Q: The target is ADP-ribosylation factor GTPase-activating protein AGD12-like, from rosids: MNNRAMELGRPGSGKRRLKDLLLLKDNRFCADCRAADPKWASANIGVFICLKCCGVHRSLGSHISKVLSVTLDEWNDDEIDAMIEVGGNSSANAIYEAYIPEGYSKPGPDATHEQRSKFIRLEMIK

The starting binder is: NEEAIRTAKELLRARYEEARRNGSDPDEAAILREVFRELVRRFGHLSRRELRRIIIRAKREVAAAQ

Here is the predicted structure of the unmutated complex.
């Protein structure tokens, strides 16, 4: 039993591996707006994000942000490994937010689409 | 850019070793932020997006070397 639980890269265990990642405190809130219990992700960036922020990420194109649903999409091992390698939402944010200009603030959970788009585009495009 | 990847790995290794030597740490996020800022300073001709890919790859390769 222990050997199967330790083999997180197996195709049949992908949903289990994502569940374990979402249990980590760092991933319990959207990387962009801190909304609780994100159910979406950017697999190439390595963040878990809420539905509203995922809409903005999706508009950027998959070459910038590859959006997947935690619950509806099938994840391959490379995608799961990428999430693990980044080390969680705070690690990803340290890299992506390192040069956000003074005076800009992250959107909150109730932010408008425009507010989310302005911040996320600034973070991702430059 | 192979030079940028090598530099990122060296900087990461140095920060992890410093943390281990001190018996406490800046957390992983702090290390990544500081290394990324240094990469931007040294490799300003590369885009932020490319440097992000580089530091993440370097992090993976440093971890794999253990």
């Amino acid at each position: 039993m222990n050997n199967r639980a330790m083999e997180l890269g197996r195709p049949g265990s992908g949903k289990r591996r994502l569940k374990d990642l979402l249990l980590l405190k760092d991933n319990r809130f959207c990387a962009d707006c801190r909304a609780a219990d994100p159910k979406w992700a950017s697999a190439n960036i390595g963040v878990f994000i809420c539905l509203k922020c995922c809409g903005v990420h999706r508009s950027l194109g998959s070459h910038i942000s590859k959006v997947l649903s935690v619950t509806l999409d099938e994840w391959n091992d490379d995608e799961i490994d990428a999430m693990i390698e980044v080390g969680g939402n705070s690690s990803a944010n340290a890299i992506y937010e390192a040069y956000i200009p003074e005076g800009y603030s992250k959107p909150g959970p109730d932010a408008t689409h425009e507010q989310r788009s302005k911040f996320i585009r600034l973070e991702m495009i430059k | 850019n192979e030079e940028a990847i090598r530099t990122a790995k060296e900087l990461l290794r140095a920060r992890y070793e410093e943390a281990r030597r001190n018996g406490s740490d800046p957390d992983e996020a702090a290390i990544l932020r500081e290394v990324f800022r240094e990469l931007v300073r040294r490799f300003g001709h590369l885009s932020r997006r490319e440097l992000r890919r580089i530091i993440i790859r370097a992090k993976r390769e440093v971890a794999a070397a253990q």

A: All structures and outcomes here are computed, and no statement about binding has been checked by experiment.

Q: The first round makes S24E and R52K. The binder's S24 sits in a loop with no lasting target contact, while R52, in helix 3, lies against the target's I95 and Y96 and hydrogen bonds to its K126 backbone. What happens?

A: The modelled interface improves greatly, and this design becomes the parent. K52 keeps those contacts and adds a hydrogen bond to the target's E123 backbone. Further along, binder I56 meets target Y96, binder K59 meets target V86, and binder R60 forms a salt bridge with target D78. Since E24 stays clear, the slimmer lysine may be letting helix 3 settle closer, though neither swap is tested alone.

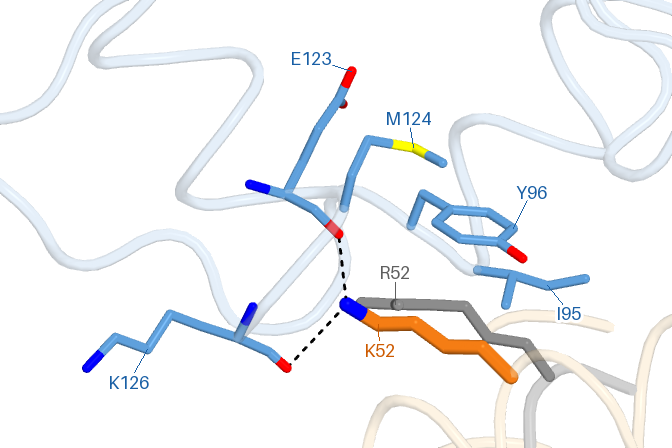
R52K beside the target's I95, Y96, E123 and K126, with the old side chain gray, the new one orange and target residues blue. The close-ups each come from a single predicted structure, whose polar contacts are dashed; some don't hold up in repeat predictions, and the text doesn't count them.

Q: Next come A29P and R33T in helix 2, where A29 grazes the target's S90 and A94, and R33 grazes that same A94. How does that rank?

A: It ranks better, and both swaps carry forward. P29 rests on the target's S90, and T33 hydrogen bonds to its A94 backbone. Proline may stiffen this early part of the helix, while threonine offers a hydroxyl at short range.

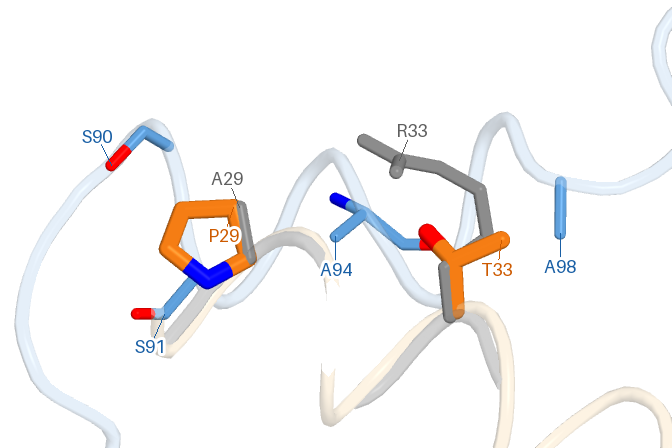
A29P and R33T near the target's S90, S91, A94 and A98.

Q: What about E34D, F36M and R37K, also in helix 2? E34 has no regular partner, F36 covers the target's I95, A98 and Y99, and R37 hydrogen bonds to the target's A98 backbone and leans on its Y99.

A: That is a far poorer predicted binder, so the parent stays. D34 makes no steady contact, and M36 and K37 touch only the target's A98. Binder R48 picks up target K126, but binder R49 loses target I125, and binder I56 loses target I95 and Y96. Giving up so much hydrophobic packing is the likely cost.

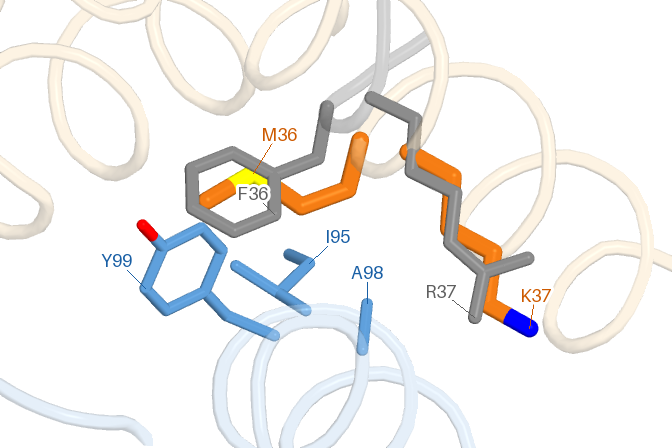
F36M and R37K with the target's I95, A98 and Y99.

Q: Another round combines F36L, I55L and A63S. F36 again starts on the target's I95, A98 and Y99, while in helix 3, I55 touches the target's I95 and A63 its E85. What is the effect?

A: The predicted effect is positive, making this the new parent. L36 holds the target's I95 and Y99, which methionine did not, and L55 stays on that I95. S63 adds a hydrogen bond to the target's E85 backbone. Binder K52 also bonds to the backbone of target Y96, and binder I56 reaches target I45. Position 36 apparently needs no aromatic ring, but the swaps share the credit.

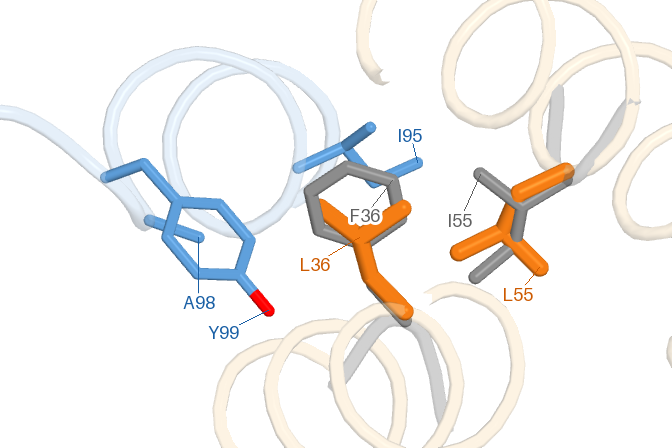
F36L and I55L around the target's I95, A98 and Y99.

Q: Now K52Y and R60N. K52 lies on the target's I95 and Y96, bonding to the backbone at its Y96 and E123. R60 forms salt bridges with the target's D78 and E85 and touches its A82 and V86. What follows?

A: The modelled interface deteriorates sharply, leaving no reliable bound arrangement, and the swaps are dropped. Both remove a positive charge. Tyrosine probably cannot imitate lysine's bonds to backbone carbonyls, and asparagine is short and neutral for such an acidic patch.

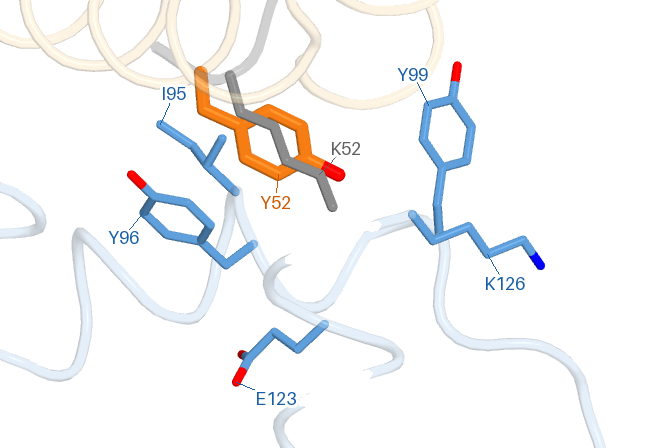
K52Y among the target's I95, Y96, Y99, E123 and K126.

Q: Take V40I, R53K and K59R. V40, in helix 2, touches the target's Y99. In helix 3, R53 brushes the target's Y96, and K59 bonds to the target's E85 backbone and lies on its V86. How do they fare?

A: The design ranks far worse, with no dependable placement on the target, and is set aside. Every charge is preserved, so shape may matter. Arginine's broad tip might not fit where K59 sits, but the cause cannot be singled out.

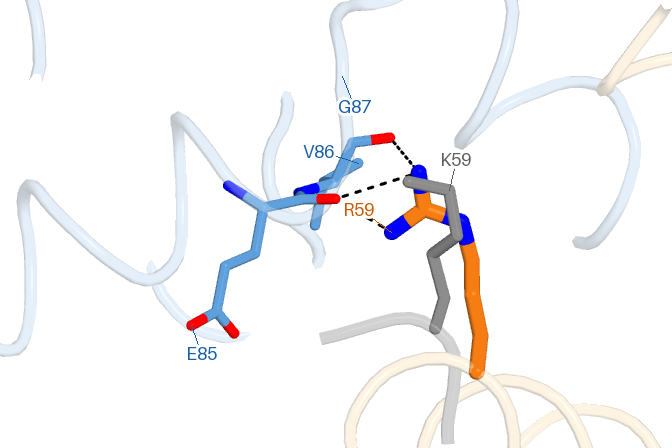
K59R beside the target's E85, V86 and G87.

Q: And R48K with K52L? R48, in helix 3, rests on the target's Y99, and K52 has its packing on the target's I95 and Y96 plus its backbone bonds.

A: The predicted effect is strongly negative, and the parent stands. No convincing complex emerges. Leucine is hydrophobic, but its side chain donates no hydrogen bonds, which suggests that packing alone is insufficient at 52. R48K may contribute too.

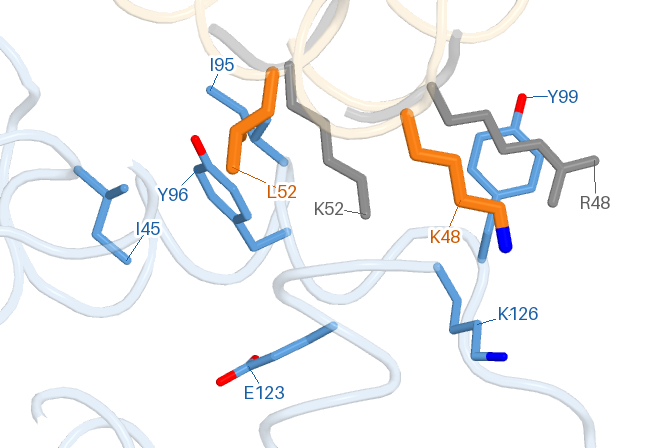
K52L and R48K, laid onto the parent's pose, near the target's I95, Y96, Y99 and E123.

Q: Suppose R48K is paired with K59A, replacing the arginine on the target's Y99 and the lysine on its E85 and V86.

A: The modelled interaction gets much weaker, so neither is kept. K48 still touches the target's Y99, but A59 only skims its E85. Binder S63 loses its bond to that residue's backbone, and binder I56 leaves target I45. The lysine at 59 plausibly anchors this end of the helix, although R48K is not cleared.

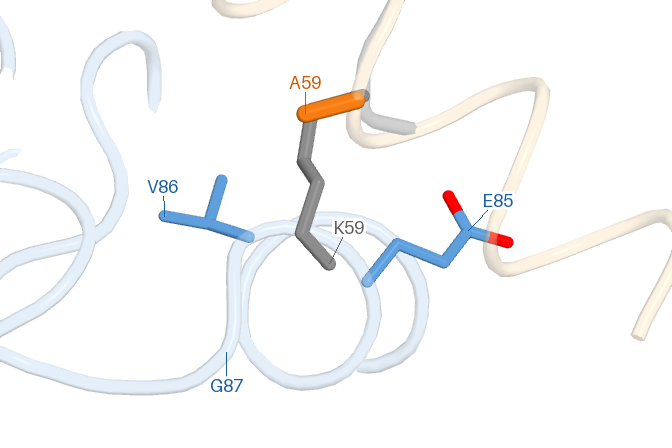
K59A with the target's E85, V86 and G87.

Q: What do T33I and I56V do? T33 hydrogen bonds to the target's A94 backbone, and I56 nestles among its I45, V86, I95 and Y96.

A: They give a poorer predicted binder and are discarded. I33 touches the target's A94 but has no hydroxyl to bond with. V56, a carbon shorter, retains the target's I95 and Y96 while losing its I45 and V86. Either loss could explain the decline.

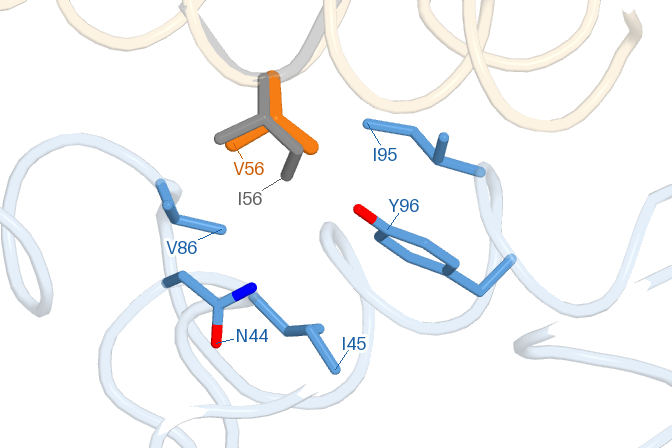
I56V among the target's I45, V86, I95 and Y96.

Q: Then L55V and S63E. L55 sits on the target's I95, and S63 touches its E85 and bonds to that backbone. Where does this land?

A: It ranks about the same, and the parent is retained. V55 still reaches the target's I95, and E63 lies against its E85 without the hydrogen bond. That bond seems dispensable, even with like charges now side by side.

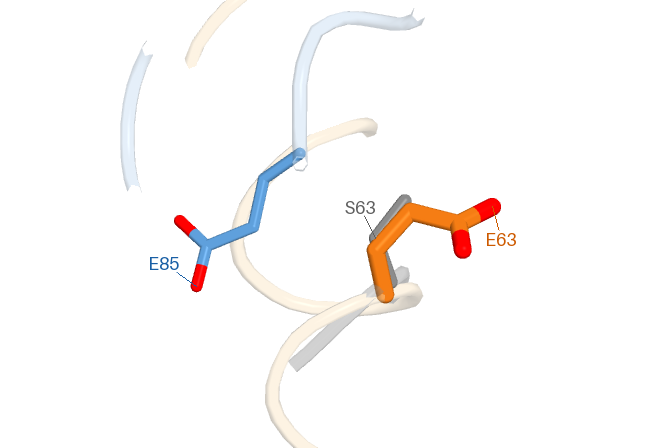
S63E next to the target's E85.

Q: In helix 2, E28 just brushes the target's S91, and L32 lies on its S91 and I95. What comes of E28L and L32F?

A: The variant ranks much worse and goes no further. L28 settles on the target's S91, F32 keeps leucine's partners, and binder K52 gains a bond to the backbone of target K126. However, binder T33 loses its bond to target A94, and binder I56 and K59 lose target I45 and V86, respectively. The bulkier ring may be levering both helices out of place.

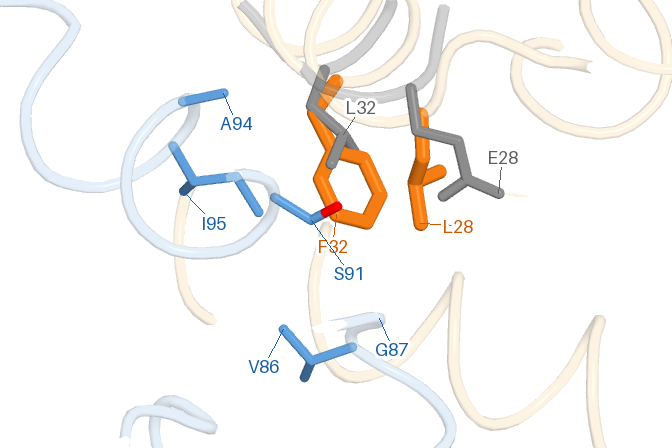
L32F and E28L near the target's V86, S91, A94 and I95.

Q: Consider L55F and R60Y, replacing the leucine on the target's I95 and the arginine paired with its D78 and E85.

A: The modelled interface deteriorates badly, with no trustworthy docking, so the parent remains. Tyrosine cannot form those salt bridges, echoing R60N, and phenylalanine may crowd the target's I95.

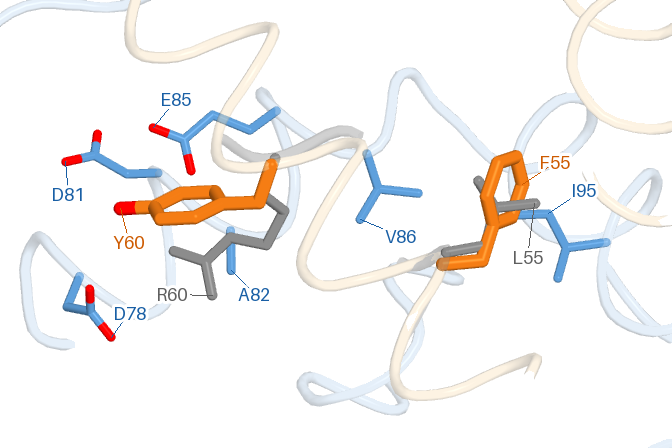
R60Y and L55F, laid onto the parent's pose, near the target's D78, E85, V86 and I95.

Q: How about R49W with K59R? R49, in helix 3, lightly touches the target's I64, M124 and I125, and K59 holds its E85 backbone and V86.

A: This is a much poorer predicted binder, with no credible pose, and it is not adopted. Both designs carrying K59R lose their placement, which casts suspicion on arginine there, though tryptophan's bulk could also be responsible.

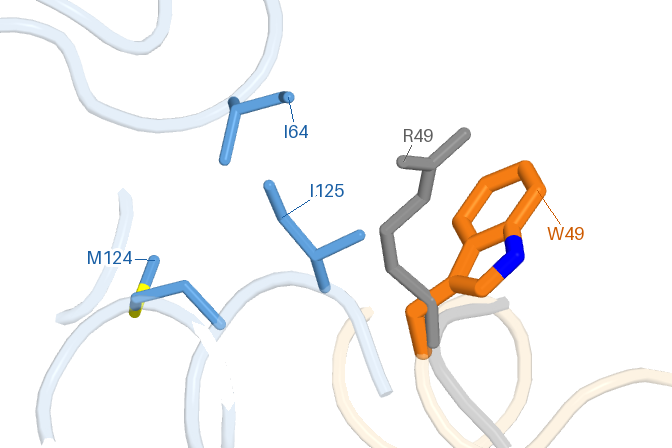
R49W, laid onto the parent's pose, by the target's I64, M124 and I125.

Q: Next are R49K and K52E. R49 has that light touch on the target's I64, M124 and I125, and K52 bonds to the backbone at its Y96 and E123. What is predicted?

A: The predicted effect is heavily negative, no bound position is well supported, and the parent is unchanged. Glutamate would face carbonyl oxygens with a negative charge and no hydrogen to donate. That fits the tyrosine and leucine results, though each came with another swap.

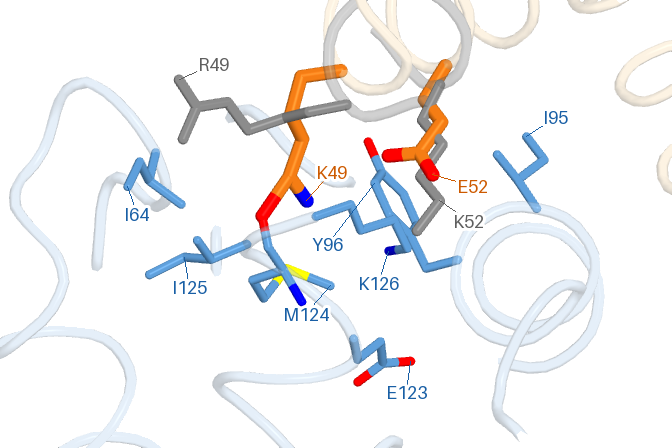
K52E and R49K near the target's I95, Y96, E123 and I125.

Q: What of E28Y and V40I, where E28 grazes the target's S91 and V40 rests on its Y99?

A: The modelled interaction gets weaker, and both are left behind. Y28 finds no steady partner, I40 stays on the target's Y99, and binder K52 adds a bond to the backbone of target K126. These contacts do not explain the drop.

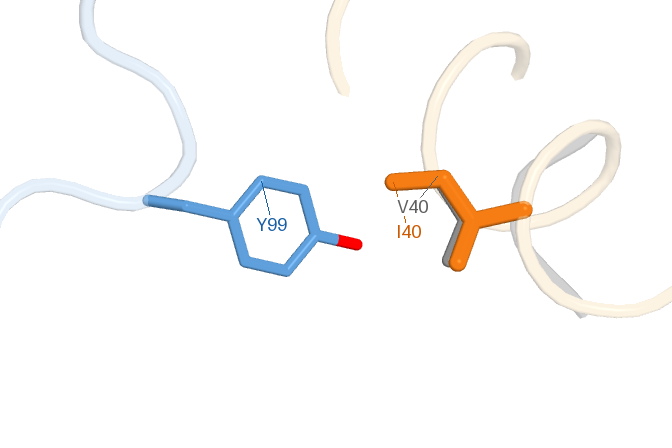
V40I against the target's Y99.

Q: And L55A with R60K? L55 touches the target's I95, while R60 has salt bridges to its D78 and E85 and packs along its A82 and V86.

A: The modelled interface is essentially unchanged in quality, so the parent stays. A55 still touches the target's I95. K60 lies along the target's A82, E85 and V86 without the salt bridges, and binder I56 gains target A92. A long, positive side chain may therefore matter more at 60 than specific ion pairs.

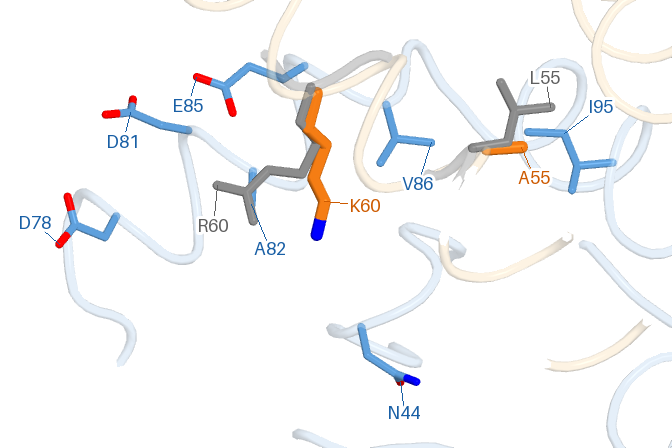
R60K and L55A near the target's D78, A82, E85, V86 and I95.

Q: Which design is best overall?

A: The parent from round four, which carries S24E, A29P, R33T, F36L, R52K, I55L and A63S and ranks far better than the start: NEEAIRTAKELLRARYEEARRNGEDPDEPAILTEVLRELVRRFGHLSRRELKRILIRAKREVSAAQ

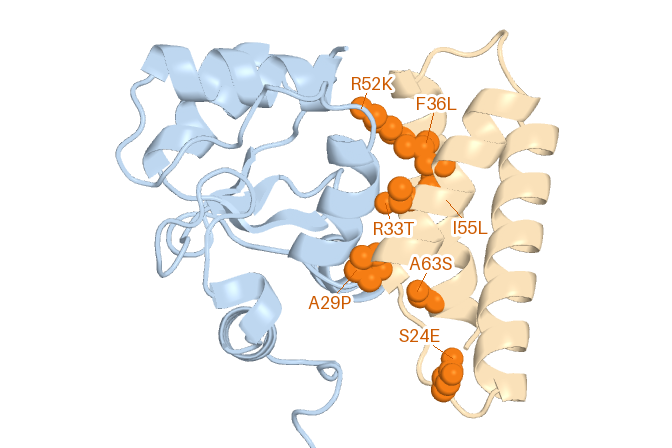
The whole final complex, with the target pale blue, the binder pale orange and side chains that differ from the start as orange spheres.

Q: What does this target want from a binder?

A: The predictions favor hydrophobic packing around the target's I95, Y96 and Y99, supplied by binder L32, L36, V40 and I56, with binder R37 and R48 flanking target Y99. They also favor hydrogen bonds to the target's backbone, from binder T33 to A94, R37 to A98, K52 to Y96 and E123, and K59 to E85. Binder position 60 suits arginine or lysine, facing the target's acidic D78 and E85. Position 55 accepts small to medium aliphatic side chains, and 63 tolerates serine or glutamate.

Because the swaps come in groups, the warnings are inferences. The predictions argue against replacing the binder's lysines at 52 and 59, shortening I56, removing the charge at 60, or putting aromatic bulk at 32, 49 or 55.